The target was a glutaredoxin domain-containing protein from Archaea.

Target sequence: MDVTIYTKKDCDRCKAMKEFLNKYDISYTEKDIMNPEVGSELVKNDYITEHFCDENECIVITPVINIDGKWMYKEFFGINGFAEYRAKRFFNIG

Starting nanobody, numbered sequentially along the chain: EVQLVESGGGLVQPGGSLRLSCAASGRTFSTYAMAWFRQAPGQEREFVAGINKSGSETLYADSVRGRFTNSRDNSKNTLYLQMNSLRAEDTAVYYCAAVRGWLPDFVTRAMYWAYWGQGTLVTVSS

Modelled complex:
């Protein structure tokens, strides 16, 4: 399972996701969207521009998550932020 | 997916004005953030002005702020650069550029932009 998370500084949702992955020893690659190469990669991706951007700005919500080539957000986050029960279900954690 | 064609370049005296246009075709213009860059001989492309998809935010290089106005007309699929109070150092090939997303911290970098026009030459000379 190839987990990549795209994060930024001072992001509580990012912190919550990383704390979960670390707690259950799930390996991941972290990419900082404030790195211009990372930001450029994301804004050239049609899925990202369709789902993570609005009419004014791109990457309006973080973290952006890619697992085995699939872009994800709602699998881990609900109305109240990080949803640990969704994450446990996704990673098959008892 | 978008093709960009600049026009409006030419020879102008210092203090003069020019209006550049960038006509877009292909994919819907309103889905792109847009920018102007320029390149003088022997130099790298330099950011001039950028504008987000809605037109609600514009950014300018310090060297052109107050003299140039970047605007867009989404109904005509056209980006404009009104250049006033032109100086010899404004001489360059001007390019329009497009990308699907607006990240204001990165838009001044040429590598950020996905689609480019072929350019239009502006010469400011007495």

Nothing was measured in the laboratory, and all structures and effects on binding are a model's predictions.

The first mutant changed R to S at position 100, in the nanobody's CDR3, and was predicted to bind worse than the start. R100 had formed salt bridges with target D46 and E50 and a hydrogen bond to T49. Serine is too short and uncharged to replace these links, and the mutant could not be placed reliably.

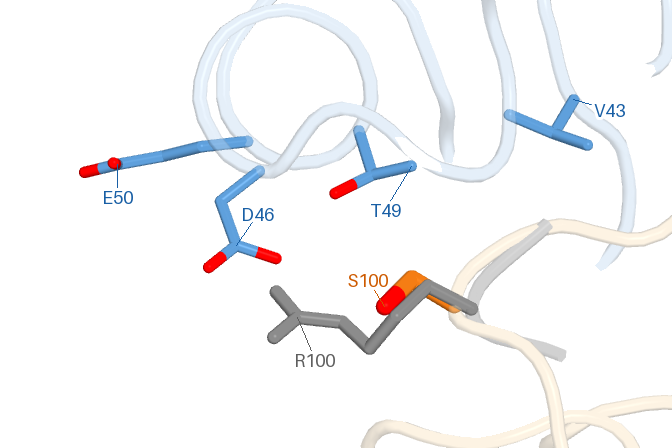
R to S at position 100 near target V43, D46, T49 and E50, with the old side chain gray, the new one orange and target residues blue. These views use one predicted model apiece and draw its polar contacts as dashes; the text counts only contacts that most of the models share.

Changing G to A at position 101 of CDR3 also lowered predicted affinity. The glycine had only grazed target V43, T49 and C58. The mutant's pose was uncertain, leaving the cost of the added methyl group unexplained.

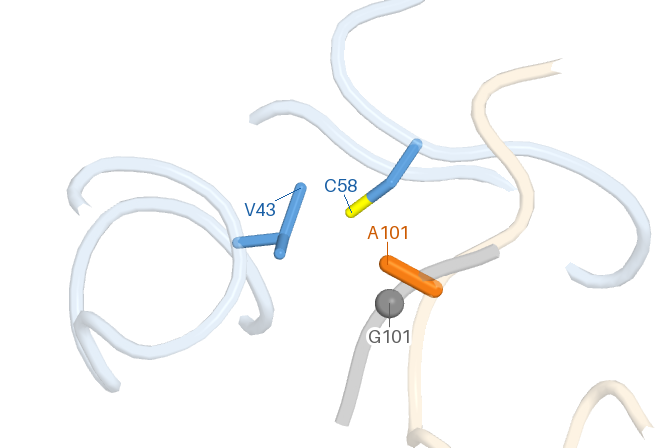
G to A at position 101, with target V43 and C58.

With L to I at position 103 of CDR3, predicted affinity rose sharply. Isoleucine kept leucine's contacts with target G39, V43 and C58 but lost I59. Elsewhere, nanobody E57 met target E57, and W102 left target N56. Branching nearer the backbone may suit this hydrophobic patch, although the contacts did not account for so large a gain. This mutant became the current lead.

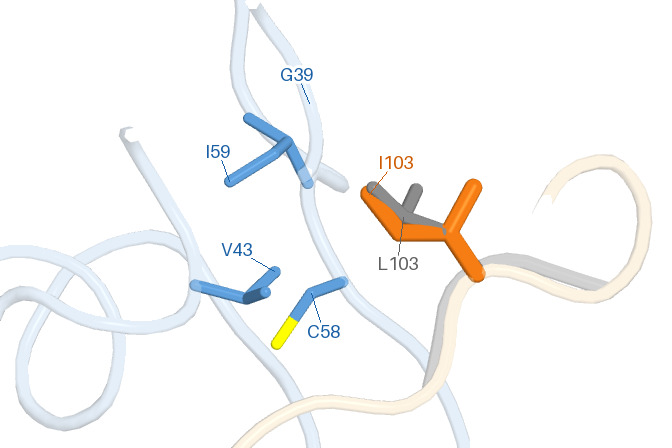
L to I at position 103, with target G39, V43, C58 and I59.

The next mutant combined N to G at position 52, S to Y at 56 and F to W at 106, and was much less likely to bind, by the model. In the current lead, N52 and S56 of CDR2 hydrogen-bonded to target N56, while F106 of CDR3 lay against target M34, N35, P36 and G39. No dependable pose emerged, and lost hydrogen bonds could not be separated from added bulk as causes.

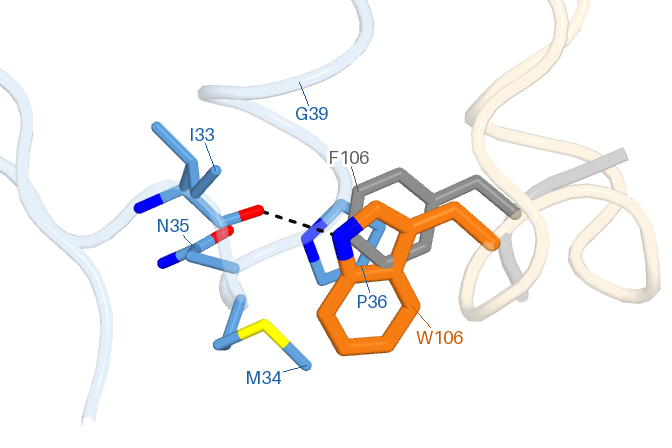
F to W at position 106, with target I33, M34, N35, P36 and G39.

Together, N to Y at position 52, G to R at 101 and Y to T at 112 were predicted to weaken binding greatly. They replaced the amide bonded to the backbone of target N56, put a long charged chain beside target V43, and removed a CDR3 ring resting on target S40 and V43. Any of these might explain the poorly defined complex.

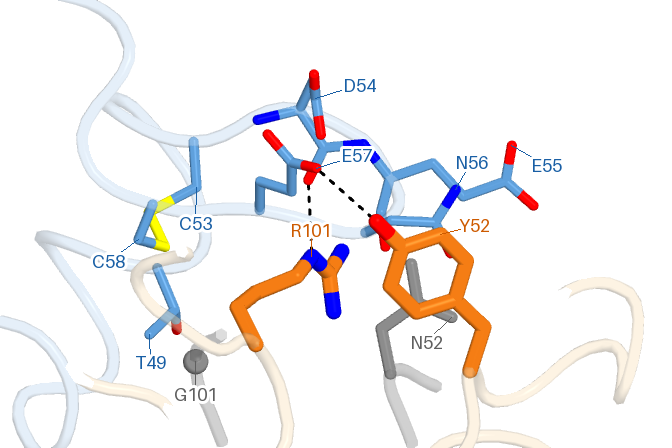
G to R at position 101 and N to Y at 52, with target T49 and C53 through C58.

A mutant with K to I at position 53 of CDR2 scored far below the current lead. Both side chains touched target E55, while nanobody W102 regained target N56 and the contact between the two chains' E57 residues disappeared. Lysine's positive charge probably suited this acidic loop, though it had formed no salt bridge there.

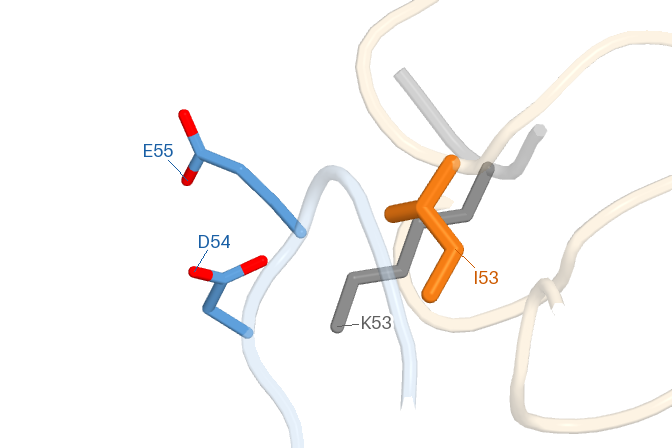
K to I at position 53, with target D54 and E55.

Predicted affinity fell steeply with Y to H at position 112, W to E at 113 and A to D at 114. In this part of CDR3, Y112 had covered target S40 and V43, A114 had touched K44, and W113 had brushed it. The model found no convincing arrangement, suggesting that acids near K44 did not make up for the lost nonpolar surface.

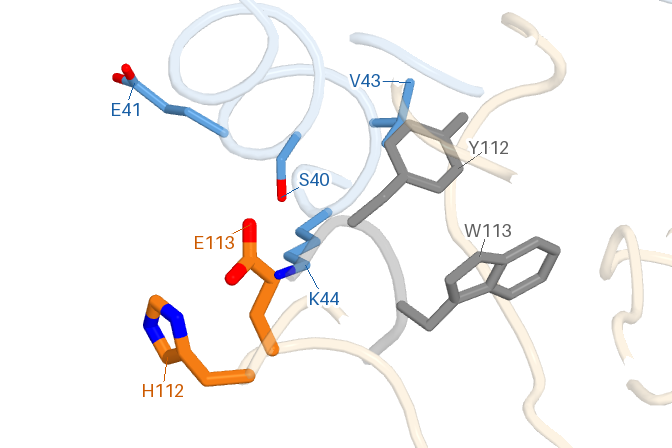
Y to H at position 112 and W to E at 113, overlaid on the earlier pose, with target S40, E41, V43 and K44.

The mutant carrying S to V at position 54, G to S at 101 and P to N at 104 was predicted to bind much worse. S54 of CDR2 and G101 had made only marginal contacts, whereas P104 had rested on target E57. Losing proline may have loosened CDR3, but the pose was unreliable and no change was isolated.

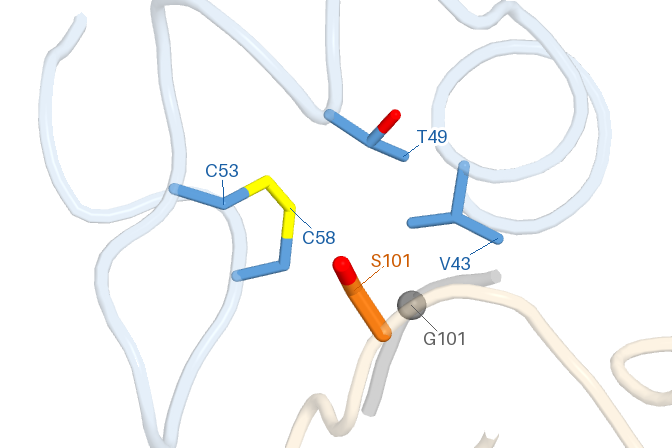
G to S at position 101, with target V43, T49, C53 and C58.

Changing N to D at position 52, S to N at 54 and D to T at 105 made binding far less likely, by the model. N52 had bonded to the backbone of target N56, S54 had skimmed E55 and N56, and D105 of CDR3 had skimmed M34. Aspartate lacks asparagine's hydrogen-bond donor and adds charge beside an acidic loop, one possible reason the complex was left unresolved.

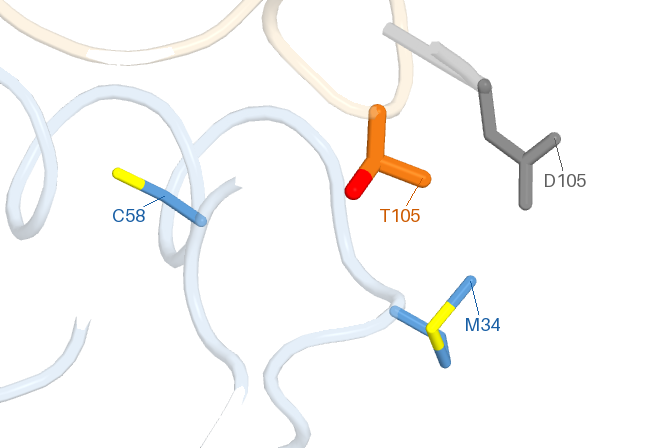
D to T at position 105, overlaid on the earlier pose, with target M34 and C58.

On its own, R to H at position 100 was predicted to weaken binding substantially. Histidine gave up the salt bridge with target D46 and the contact with T49, lying against V43 and K44 instead. Nanobody M111 lost its backbone hydrogen bonds to target S40 and K44, while Y112 gained one to S40. The new contacts apparently did not offset the losses in this background.

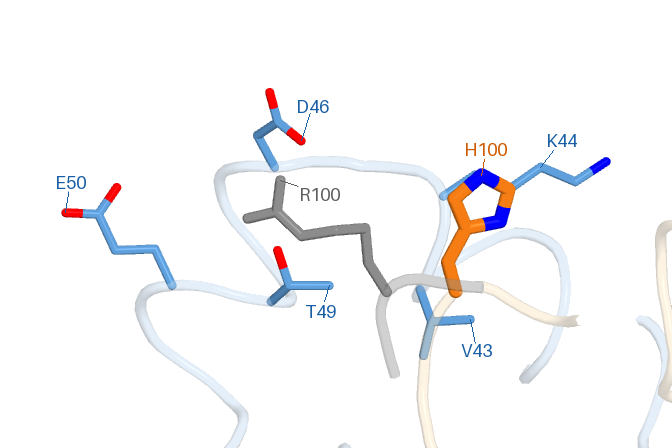
R to H at position 100, with target V43, K44, D46, T49 and E50.

After R to L at position 27 of CDR1, predicted affinity dropped markedly. The salt bridge with target D46 vanished, and leucine found no stable partner. Nanobody R100 gained a hydrogen bond to target T49, but M111 lost its backbone bonds and A114 left target K44. The arginine may have helped anchor this edge of the interface.

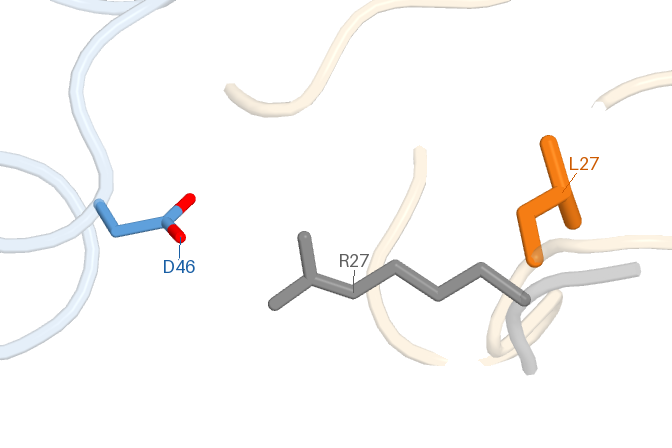
R to L at position 27, with target D46.

A mutant combining R to H at position 100, G to A at 101 and F to L at 106 scored above the current lead and replaced it. H100 again traded target D46 and T49 for V43 and K44, and A101 settled against V43 and C58. L106 kept target M34 and P36 while releasing N35 and G39. Nanobody M111 lost its backbone bonds, but Y112 reached target P36 and G39 and hydrogen-bonded to S40. The smaller leucine may have made room for that tyrosine. The changes at 100 and 101 had each been unfavorable alone in earlier backgrounds, so their effects appeared to depend on their neighbors.

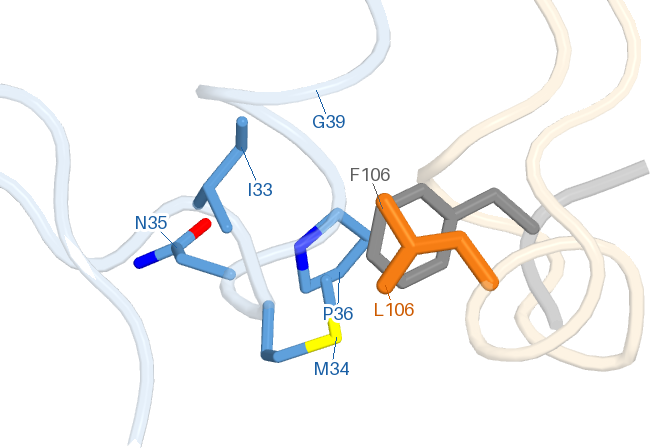
F to L at position 106, with target I33, M34, N35, P36 and G39.

With N to G at position 52, E to G at 57 and A to E at 101, the nanobody was predicted to bind far worse. Its E57, in CDR2, had sat close to the like charge of target E57. Any relief from removing it was perhaps outweighed by losing the N52 hydrogen bond or pushing a carboxylate against target V43 and C58. The binding mode remained uncertain.

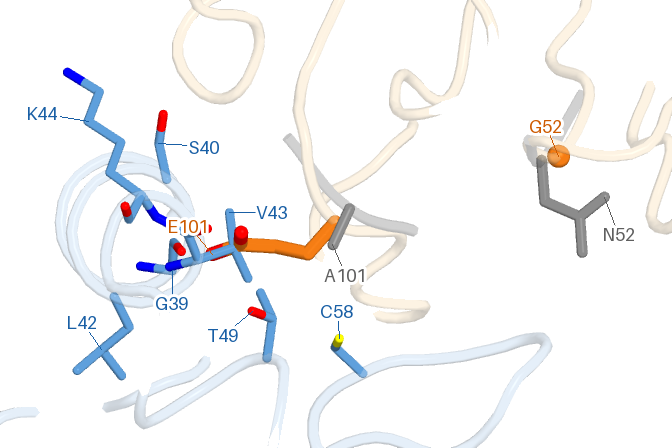
A to E at position 101 and N to G at 52, overlaid on the earlier pose, with target G39, S40, L42, V43, K44, T49 and C58.

The combination of E to I at position 57, H to W at 100 and D to G at 105 was predicted to strengthen binding. I57 lay against target N56, ending the like-charge pairing with target E57. W100 offered a larger ring to target V43 and K44, while G105 kept only a trace of aspartate's contact with M34. Reduced repulsion and broader packing were both plausible contributors, and all three changes passed into the current lead.

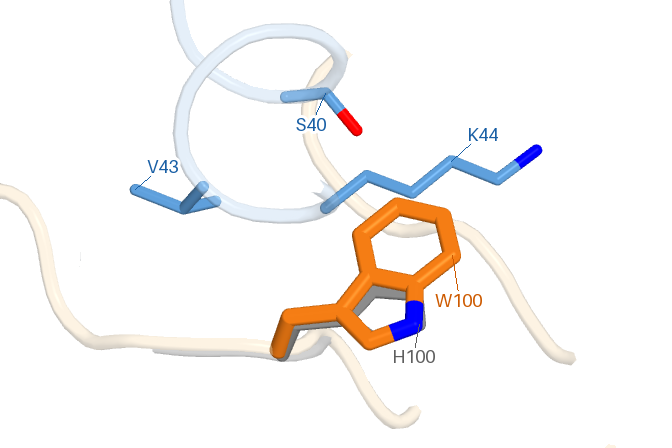
H to W at position 100, with target S40, V43 and K44.

Predicted affinity fell with P to I at position 104. Proline had sat against target E57, whereas isoleucine made only glancing contact with M34, E57 and C58. The rigid ring probably helped shape this turn of CDR3.

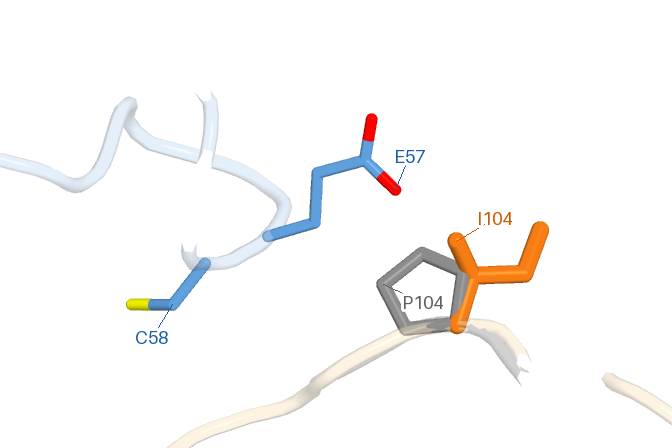
P to I at position 104, with target E57 and C58.

Changing W to Q at position 102, I to F at 103 and M to L at 111 gave a mutant that scored far below the current lead. In CDR3, W102 had lain on target E57 and paired its backbone with C58, I103 had met G39, V43 and C58, and M111 had covered P36 and E37. Lost aromatic surface or crowding at 103 could explain why no trustworthy pose was found.

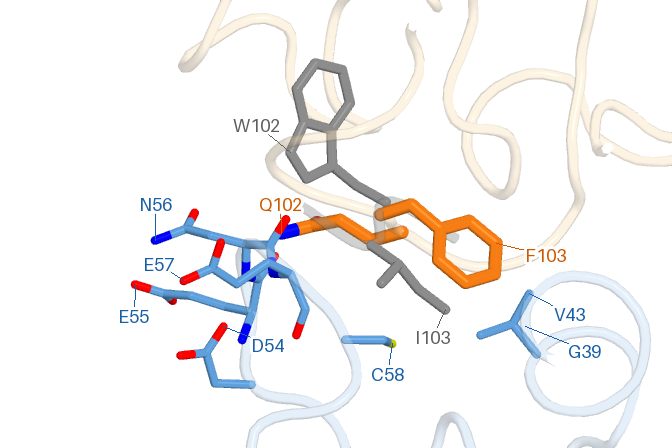
I to F at position 103 and W to Q at 102, overlaid on the earlier pose, with target G39, V43 and D54 through C58.

The best design carried I57, W100, A101, I103, G105 and L106. It had a confidently modelled interface and was predicted to bind far better than the start.

Its sequence: EVQLVESGGGLVQPGGSLRLSCAASGRTFSTYAMAWFRQAPGQEREFVAGINKSGSITLYADSVRGRFTNSRDNSKNTLYLQMNSLRAEDTAVYYCAAVWAWIPGLVTRAMYWAYWGQGTLVTVSS

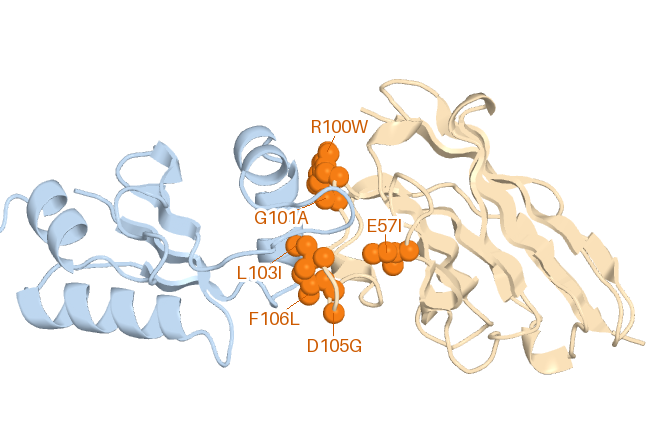
The final complex, with the target pale blue, the nanobody pale orange and side chains differing from the start as orange spheres.

Overall, the predictions favored a largely hydrophobic CDR3 spanning the target's helical face from P36 to K44 and the loop around C58. Isoleucine at nanobody position 103 gave the only isolated gain. W100, A101 and L106 were favored in combination, covering target K44, V43, C58, M34 and P36. W102 and P104 held target E57, with W102 also bonding to the C58 backbone, while R109, M111 and Y112 gathered around target P36. In CDR2, the favored pattern was hydrogen bonding from N52 and S56 to target N56, a positive charge at 53 and an uncharged residue at 57.

The predictions argued against hydrophobic replacements for R27 or K53, replacing P104, or giving up R100 without accompanying changes. Every mutant that altered N52 or Y112, or put anything larger than alanine at 101, also scored far lower, although each carried other changes as well.